Mutating a nanobody against a SPOR domain-containing protein

Our target is a SPOR domain-containing protein from a Bacteroidales bacterium: MKLIRLCSILLTACVLLSSCDAVRAMLGKPTSEDLEKLRLEQEAARQQAKLDSIAALQAEIDRIAAEQEAAAHKVSSRYYVAMGGFKVPENAVNYKDYLEKQGYDILAVRFKTGYDVLLTSGTDNYYEALRSMYKFMEYEKTCPYDIWIYDTKTAIHE

Our starting binder is this nanobody: QVQLVESGGGLVQAGGTLKLSCAASGSISGLFSMAWYRQAPGKQRELVASIFNGGYTLYADSVKGRFTISKDNAENTLYLRMNSLKPEDTAVYYCKATLVEDGLPISYWGQGTQVTVSS

Computed backbone of the complex, before any changes:
Amino acid sequence: MKLIRLCSILLTACVLLSSCDAVRAMLGKPTSEDLEKLRLEQEAARQQAKLDSIAALQAEIDRIAAEQEAAAHKVSSRYYVAMGGFKVPENAVNYKDYLEKQGYDILAVRFKTGYDVLLTSGTDNYYEALRSMYKFMEYEKTCPYDIWIYDTKTAIHE
Amino acid sequence: QVQLVESGGGLVQAGGTLKLSCAASGSISGLFSMAWYRQAPGKQRELVASIFNGGYTLYADSVKGRFTISKDNAENTLYLRMNSLKPEDTAVYYCKATLVEDGLPISYWGQGTQVTVSS
């Protein structure tokens, strides 16, 4: 009877131990530590995937903005309102910055003569270019530079 | 080459009228615009009025309503009618012609004519 009670106590202790992480590990089941580790890893992976998705979206936004900026800075129209020429490139940059602060969209180009010229209001219609030039001159009456219509068919820009 | 010959300057009383003329001669193919500029002693040369090929005109605010720019296309002569003249209109007045040749602006200037407005 004492030996049977000792065996029963040892069997009960083994069963109680079997309800813990050690028994789960012997049965090939996830322990409570394994489950918490898995949950943390899944949460970290989800957070990393969210960060990666945000970074990819930002990269795509930046790429589209760069493509739009490159297209906007390309000489692609037949006629432009032109002003200059600037022998010193820094003077062209300074006047371009001034005009852009006034809301103009300015292209700076180098002419084959070695002068920089500022272009705005590109169009394929000569009379539309003239109207844009007249409007520019009404607002910028103190412009000290020559203002004309540059016909890109003459191809003197680089 | 374009030659510009200005005339019509002189001495006039305040409130008076003058008419300036600028005869353009030579090769005027590609004429884009003509203008009157003025330079008072100790000041930078300033635009007074412009006329473009096609008849559009611009005026400095200081002369708007008093001065009229016009061009006789048959005579290739630019005019500036100056009414209600003031002492501050005293300056040397210059004629300018701008041509566009091969995509580039080329400007020609007259020698200037003196306008003096006495009070």
């Amino acid at each position: 009877m004492k030996l049977i009670r000792l065996c029963s106590i040892l069997l009960t202790a083994c069963v109680l131990l079997s309800s813990c992480d050690a028994v789960r590990a012997m049965l090939g089941k996830p322990t409570s530590e394994d489950l918490e580790k898995l949950r943390l890893e899944q949460e970290a992976a989800r957070q990393q995937a969210k960060l990666d998705s945000i970074a990819a979206l930002q990269a795509e936004i930046d790429r589209i903005a760069a493509e739009q900026e490159a297209a906007a800075h390309k000489v692609s129209s037949r006629y432009y309102v032109a002003m200059g020429g600037f022998k010193v490139p820094e003077n062209a940059v300074n006047y371009k910055d001034y005009l852009e602060k006034q809301g103009y969209d300015i292209l700076a180009v180098r002419f084959k003569t070695g002068y920089d010229v500022l272009l705005t209001s590109g169009t394929d219609n000569y009379y539309e270019a003239l109207r844009s030039m007249y409007k520019f001159m009404e607002y910028e009456k103190t412009c000290p530079y020559d203002i004309w219509i540059y016909d890109t068919k003459t191809a003197i820009h680089e | 080459q374009v030659q510009l010959v200005e005339s019509g300057g002189g001495l006039v009383q305040a409130g008076g009228t003058l008419k300036l003329s600028c005869a353009a001669s030579g090769s005027i193919s590609g004429l884009f615009s003509m203008a009157w500029y003025r330079q008072a002693p100790g000041k930078q040369r300033e635009l007074v009025a412009s006329i473009f090929n096609g008849g559009y005109t611009l005026y400095a605010d200081s002369v708007k309503g008093r001065f009229t720019i016009s061009k006789d296309n048959a005579e290739n002569t630019l005019y500036l009618r100056m009414n209600s003249l003031k002492p501050e209109d005293t300056a040397v007045y210059y004629c300018k012609a701008t041509l566009v040749e091969d995509g580039l602006p080329i400007s020609y200037w007259g020698q200037g004519t003196q306008v003096t407005v006495s009070s």

All structures and outcomes here are computed, so each verdict comes from a modelled interface rather than an assay. Numbering runs sequentially along each chain, not by an antibody scheme.

How does the starting design sit? The binder's F32, in CDR1, lies against target M133, W148 and I149, bridging helix and strand. From CDR2, F52, Y56 and L58 cover target M133, Y134, M137 and E138. In CDR3, V100, G103 and P105 meet target W148, L104 reaches F111 and I156, and K96 forms a salt bridge with D146. Each variant is compared with the parent, the best design so far.

Is predicted binding preserved, improved or reduced by P to E at position 105? Greatly reduced. The parent's CDR3 proline rests on target W148, while the variant cannot be placed with confidence. A negative charge may be unwelcome near that ring and the acidic D146.

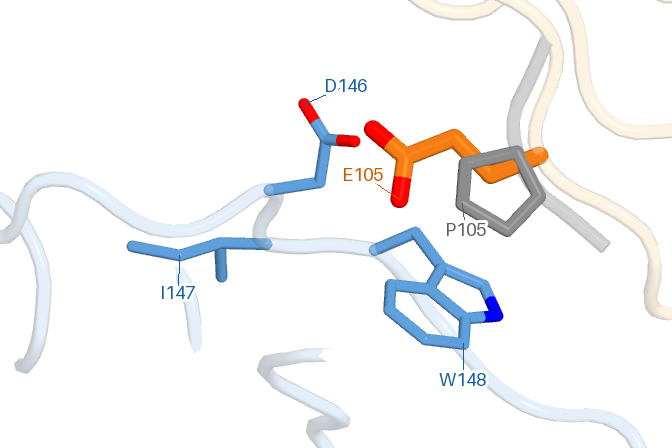
P to E at position 105, overlaid on the parent's pose near target D146, I147 and W148, with the old side chain gray, the new one orange and target residues blue. Dashes in these pictures mark polar contacts in a single prediction; a bond that most other predictions lack is treated as absent in the text.

Would you call Y to W at position 56, with K to N at position 96, better, worse or a tie? Far worse, the prediction says. The binder's Y56 packs on target Y134 and hydrogen-bonds to E138, and K96 pairs with D146. The mutations remove both a hydroxyl and a charge, but without a reliable pose we cannot divide the blame.

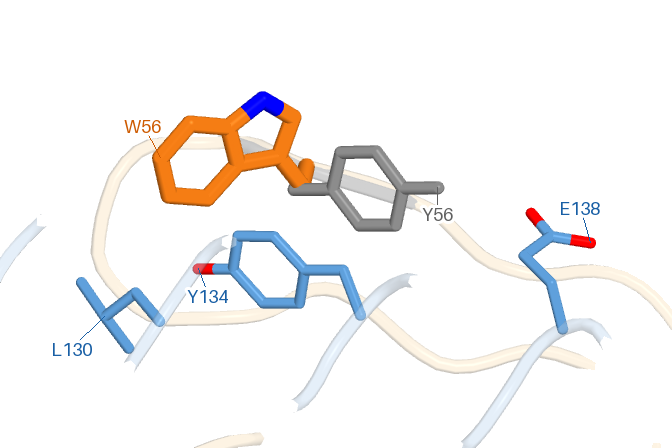
Y to W at position 56, overlaid on the parent's pose near target L130, Y134 and E138.

Is F to Y at position 32, with F to I at position 52, good or bad for predicted binding? Very bad. Both phenylalanines press on target M133 and nearby hydrophobic residues. One gains a polar hydroxyl, the other loses its ring, and no dependable pose emerges. Either could be responsible.

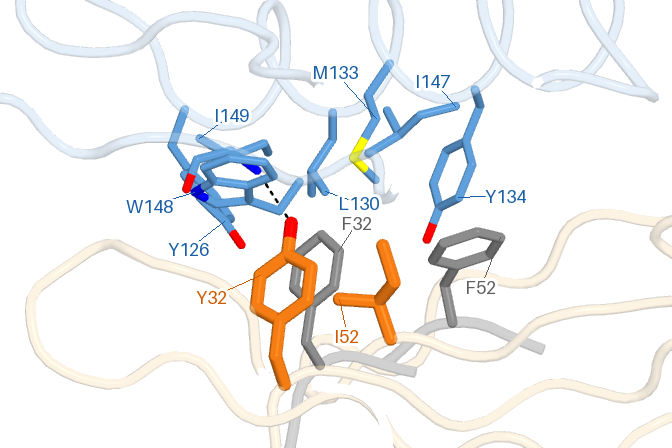
F to Y at position 32 and F to I at position 52, near target M133, Y134, W148 and I149.

Imagine changing only F to L at position 52. How would the expected affinity compare? Much lower. Leucine still touches target M133 and Y134 but loses M137, which suggests that this CDR2 position needs the reach of a ring as well as hydrophobicity.

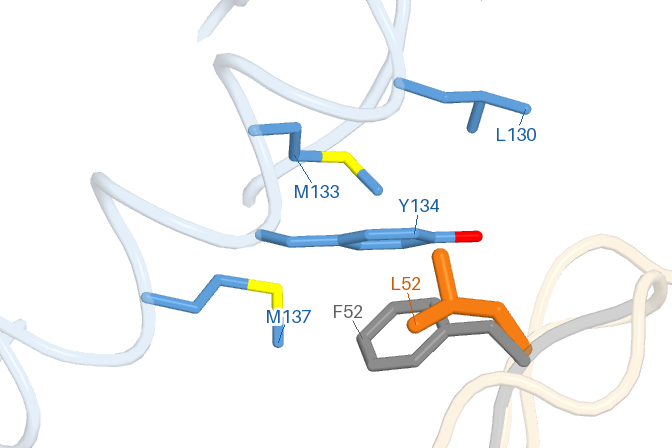
F to L at position 52, near target M133, Y134 and M137.

Does T to M at position 98 preserve, improve or reduce predicted binding? It improves it. This CDR3 threonine has no steady contact, whereas methionine packs against target D146, and the binder's L104 picks up target T113. The longer side chain probably fills unused space. This variant becomes the parent.

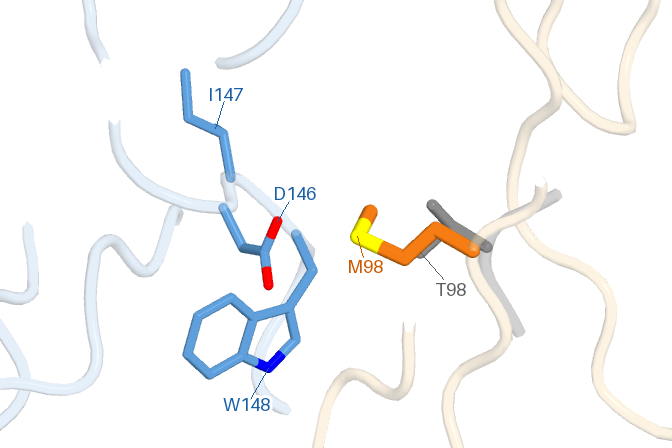
T to M at position 98, near target D146, I147 and W148.

Better, worse or a tie for E to R at position 101 with P to G at position 105? Better, in the model. Neither residue at 101 steadily touches the target. Glycine only grazes target W148, where proline packed on both W148 and D146, and the binder's L104 loses target T113 and I156. These contacts do not explain the gain, and neither mutation can claim it alone. Both go into the new parent.

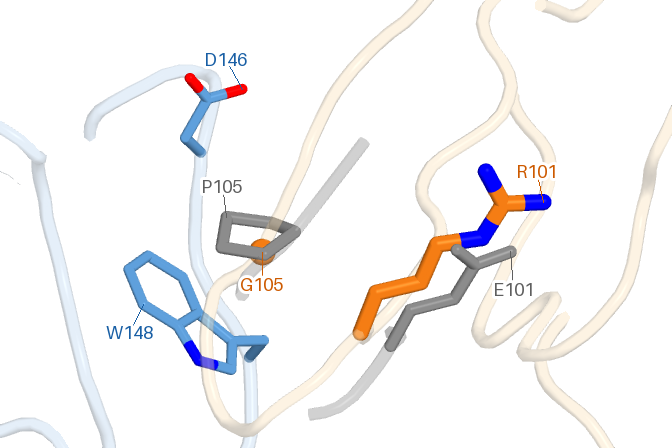
P to G at position 105 and E to R at position 101, with target D146 and W148.

Good or bad for computed binding: F to Q at position 32 with S to N at position 107? Very bad. In this parent, F32 touches target L130, M133, W148 and I149. Glutamine keeps only I149, adding a hydrogen bond to its backbone, while asparagine in CDR3 retains serine's bond to target D146. The pose shifts, and framework residues Y37 and R45 lose their contacts with target Y145. Lost hydrophobic packing is the likelier cause, though it is not isolated.

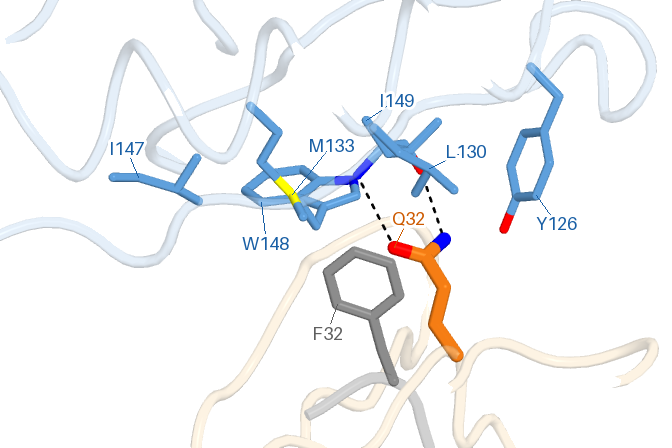
F to Q at position 32, near target L130, M133, W148 and I149.

Suppose we make F to Y at position 32 and L to I at position 104. Where does predicted affinity go? Far down. Tyrosine keeps target W148 and bonds to the I149 backbone, but leaves L130 and M133. Isoleucine keeps target F111 and adds Y115. The binder again shifts and lets go of target Y145, so the new hydrogen bond seems poor compensation for the helix contacts.

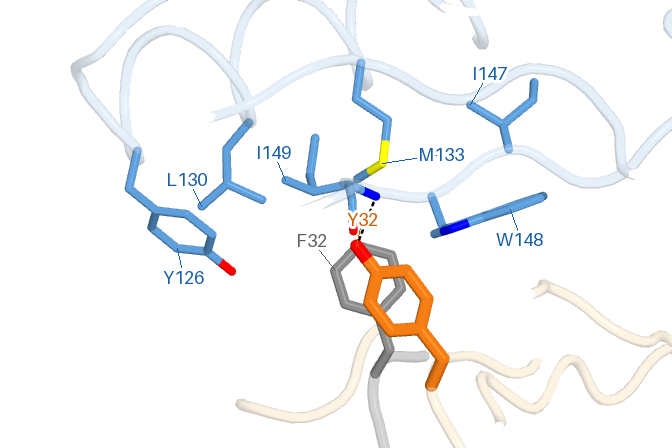
F to Y at position 32, near target L130, M133, W148 and I149.

Is modelled binding preserved, improved or reduced after F to L at position 32 and L to I at position 58? Sharply reduced. Leucine holds target M133 and W148 but misses L130 and I149, and contacts with Y145 are lost. Isoleucine in CDR2 keeps target M137 and adds E138. The contacts point toward position 32, although this pair alone cannot settle it.

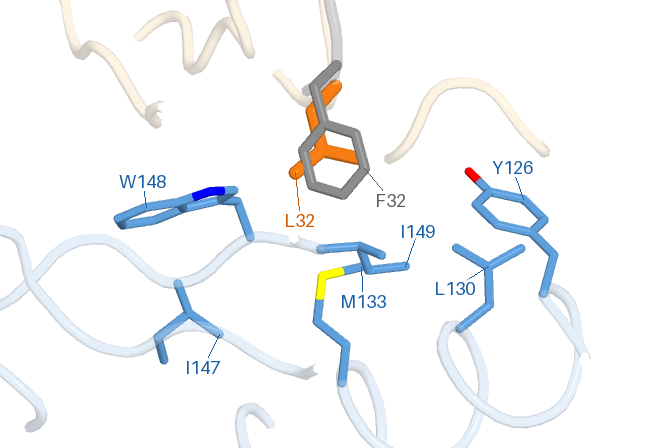
F to L at position 32, near target L130, M133, W148 and I149.

How would you label K to N at position 96 by itself: better, worse or a tie? Worse, by prediction. In the current parent, this lysine hydrogen-bonds to the backbone of target Y145. Asparagine makes no lasting contact, presumably because it is too short.

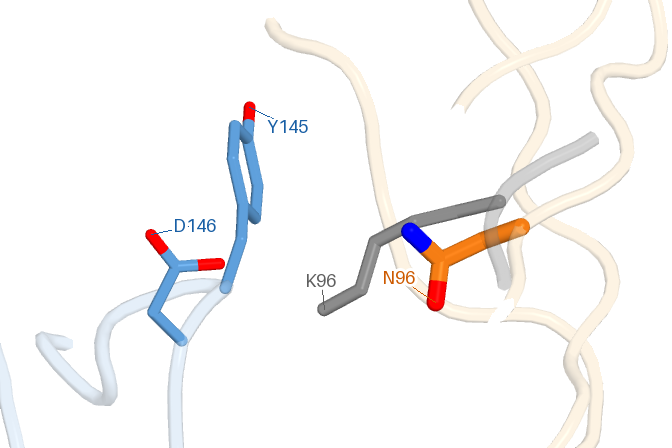
K to N at position 96, near target Y145 and D146.

Is F to M at position 52 good or bad for expected binding? Bad. Like leucine, methionine keeps target M133 and Y134 and gives up M137. A flexible chain apparently cannot cover this helix face as phenylalanine does.

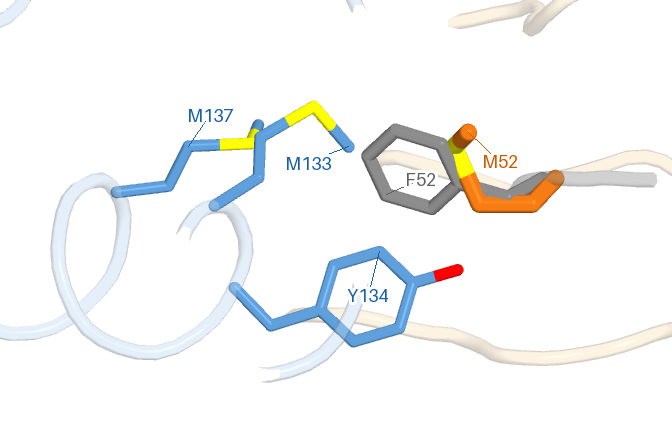
F to M at position 52, near target M133, Y134 and M137.

Picture the parent with F to V at position 32 and L to Y at position 58. How does its computed affinity compare? It is much lower. Little valine has no stable hold on the target. Tyrosine trades target M137 for Y134 and a hydrogen bond to E138. The pose moves, taking the binder's F52 off M137 and its framework off Y145. Either mutation could drive that movement.

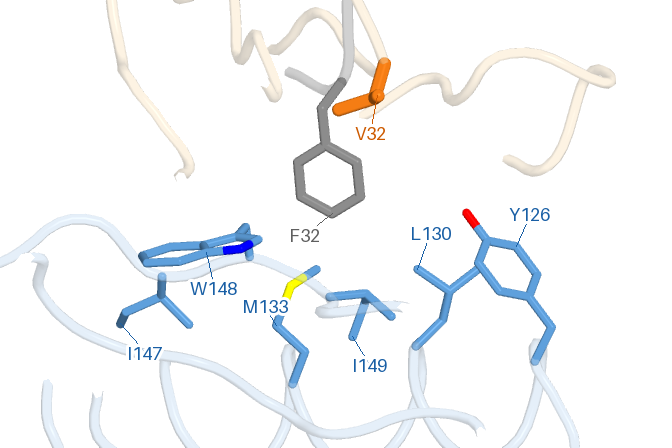
F to V at position 32, near target L130, M133, W148 and I149.

Does L to I at position 58 alone preserve, improve or reduce predicted binding? It roughly preserves it. Isoleucine keeps target M137 and adds Y134 and E138, with no clear benefit, so the parent stays. Because this mutation is tolerated, the earlier large loss when it was paired with leucine at 32 most likely comes from position 32.

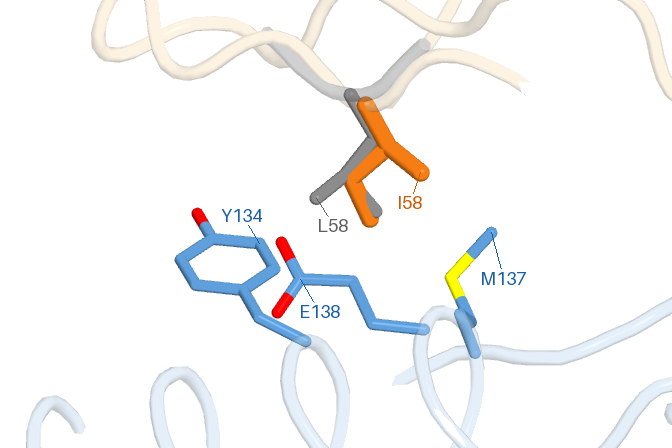
L to I at position 58, near target Y134, M137 and E138.

Better, worse or a tie for F to Y at position 52 with Y to T at position 56? The prediction is far worse. Tyrosine at 52 keeps target M133 and Y134 but loses M137 despite having a ring, so the hydroxyl may disturb the fit. Threonine still touches target Y134, with less surface to offer. Contacts with target L130 and Y145 also go, and we cannot separate the two effects.

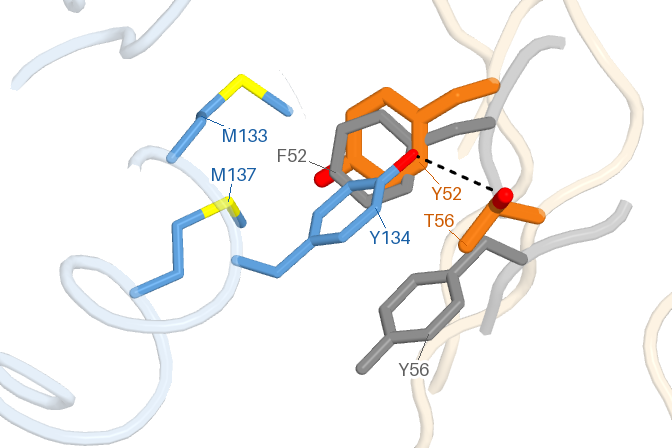
F to Y at position 52 and Y to T at position 56, near target M133, Y134 and M137.

Good or bad for modelled binding: S to W at position 50? Bad. This CDR2 serine just brushes target M137, and tryptophan packs on it. Yet the binder's F32 loses target L130, and Y37 and R45 lose Y145. The added bulk plausibly costs more elsewhere than it gains locally.

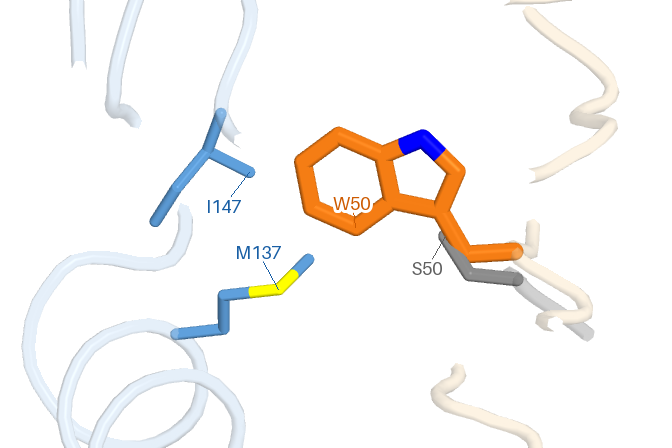
S to W at position 50, near target M137 and I147.

Consider a variant differing only by Y to K at position 56. Is its expected affinity higher, lower or comparable? Lower. Lysine still lies against target Y134, but probably supports it less well than a flat aromatic ring. The binder's L104 gains target Y115, while F32 loses L130 and the framework loses Y145.

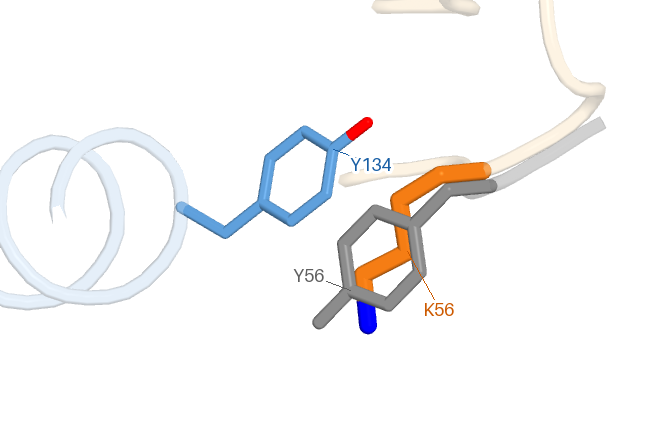
Y to K at position 56, beside target Y134.

The best design therefore carries T to M at position 98, E to R at position 101 and P to G at position 105. It has a confidently modelled interface and is predicted to bind far better than the start: QVQLVESGGGLVQAGGTLKLSCAASGSISGLFSMAWYRQAPGKQRELVASIFNGGYTLYADSVKGRFTISKDNAENTLYLRMNSLKPEDTAVYYCKAMLVRDGLGISYWGQGTQVTVSS

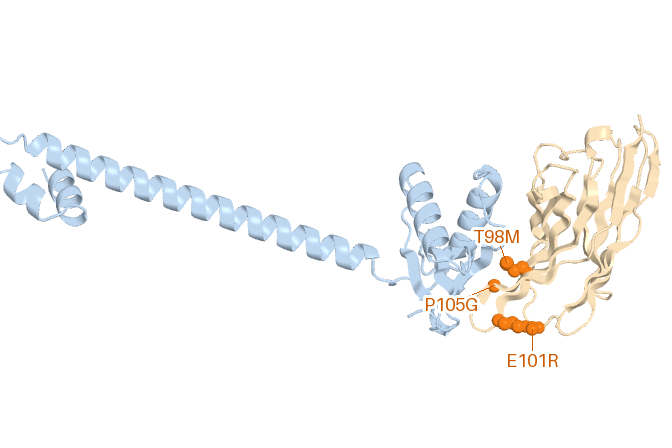
The whole final complex, with the target pale blue, the binder pale orange and side chains that differ from the start as orange spheres.

So what does this target want? The predictions favor phenylalanine at binder position 32, spanning target L130, M133, W148 and I149, and at 52, covering M133, Y134 and M137. The evidence at 52 is more direct, since position 32 is only ever mutated alongside another. Around them, the predictions favor tyrosine at 56 against target Y134, leucine or isoleucine at 58 against M137, and a small residue at 50.

In CDR3, they favor lysine at 96 to reach the target's Y145 backbone and methionine at 98 against D146 and W148, with arginine at 101 and glycine at 105 supported only as a pair. The binder's V100 and G103 also hold target W148, L104 meets F111, S107 bonds to D146, and framework Y37, R45 and W109 gather around Y145.

The predictions discourage smaller or more polar replacements for either phenylalanine, tryptophan at 50, lysine at 56, asparagine at 96 and glutamate at 105. They also warn against judging a mutation by its own new contacts, since many weaker variants let go of target Y145 elsewhere in the interface.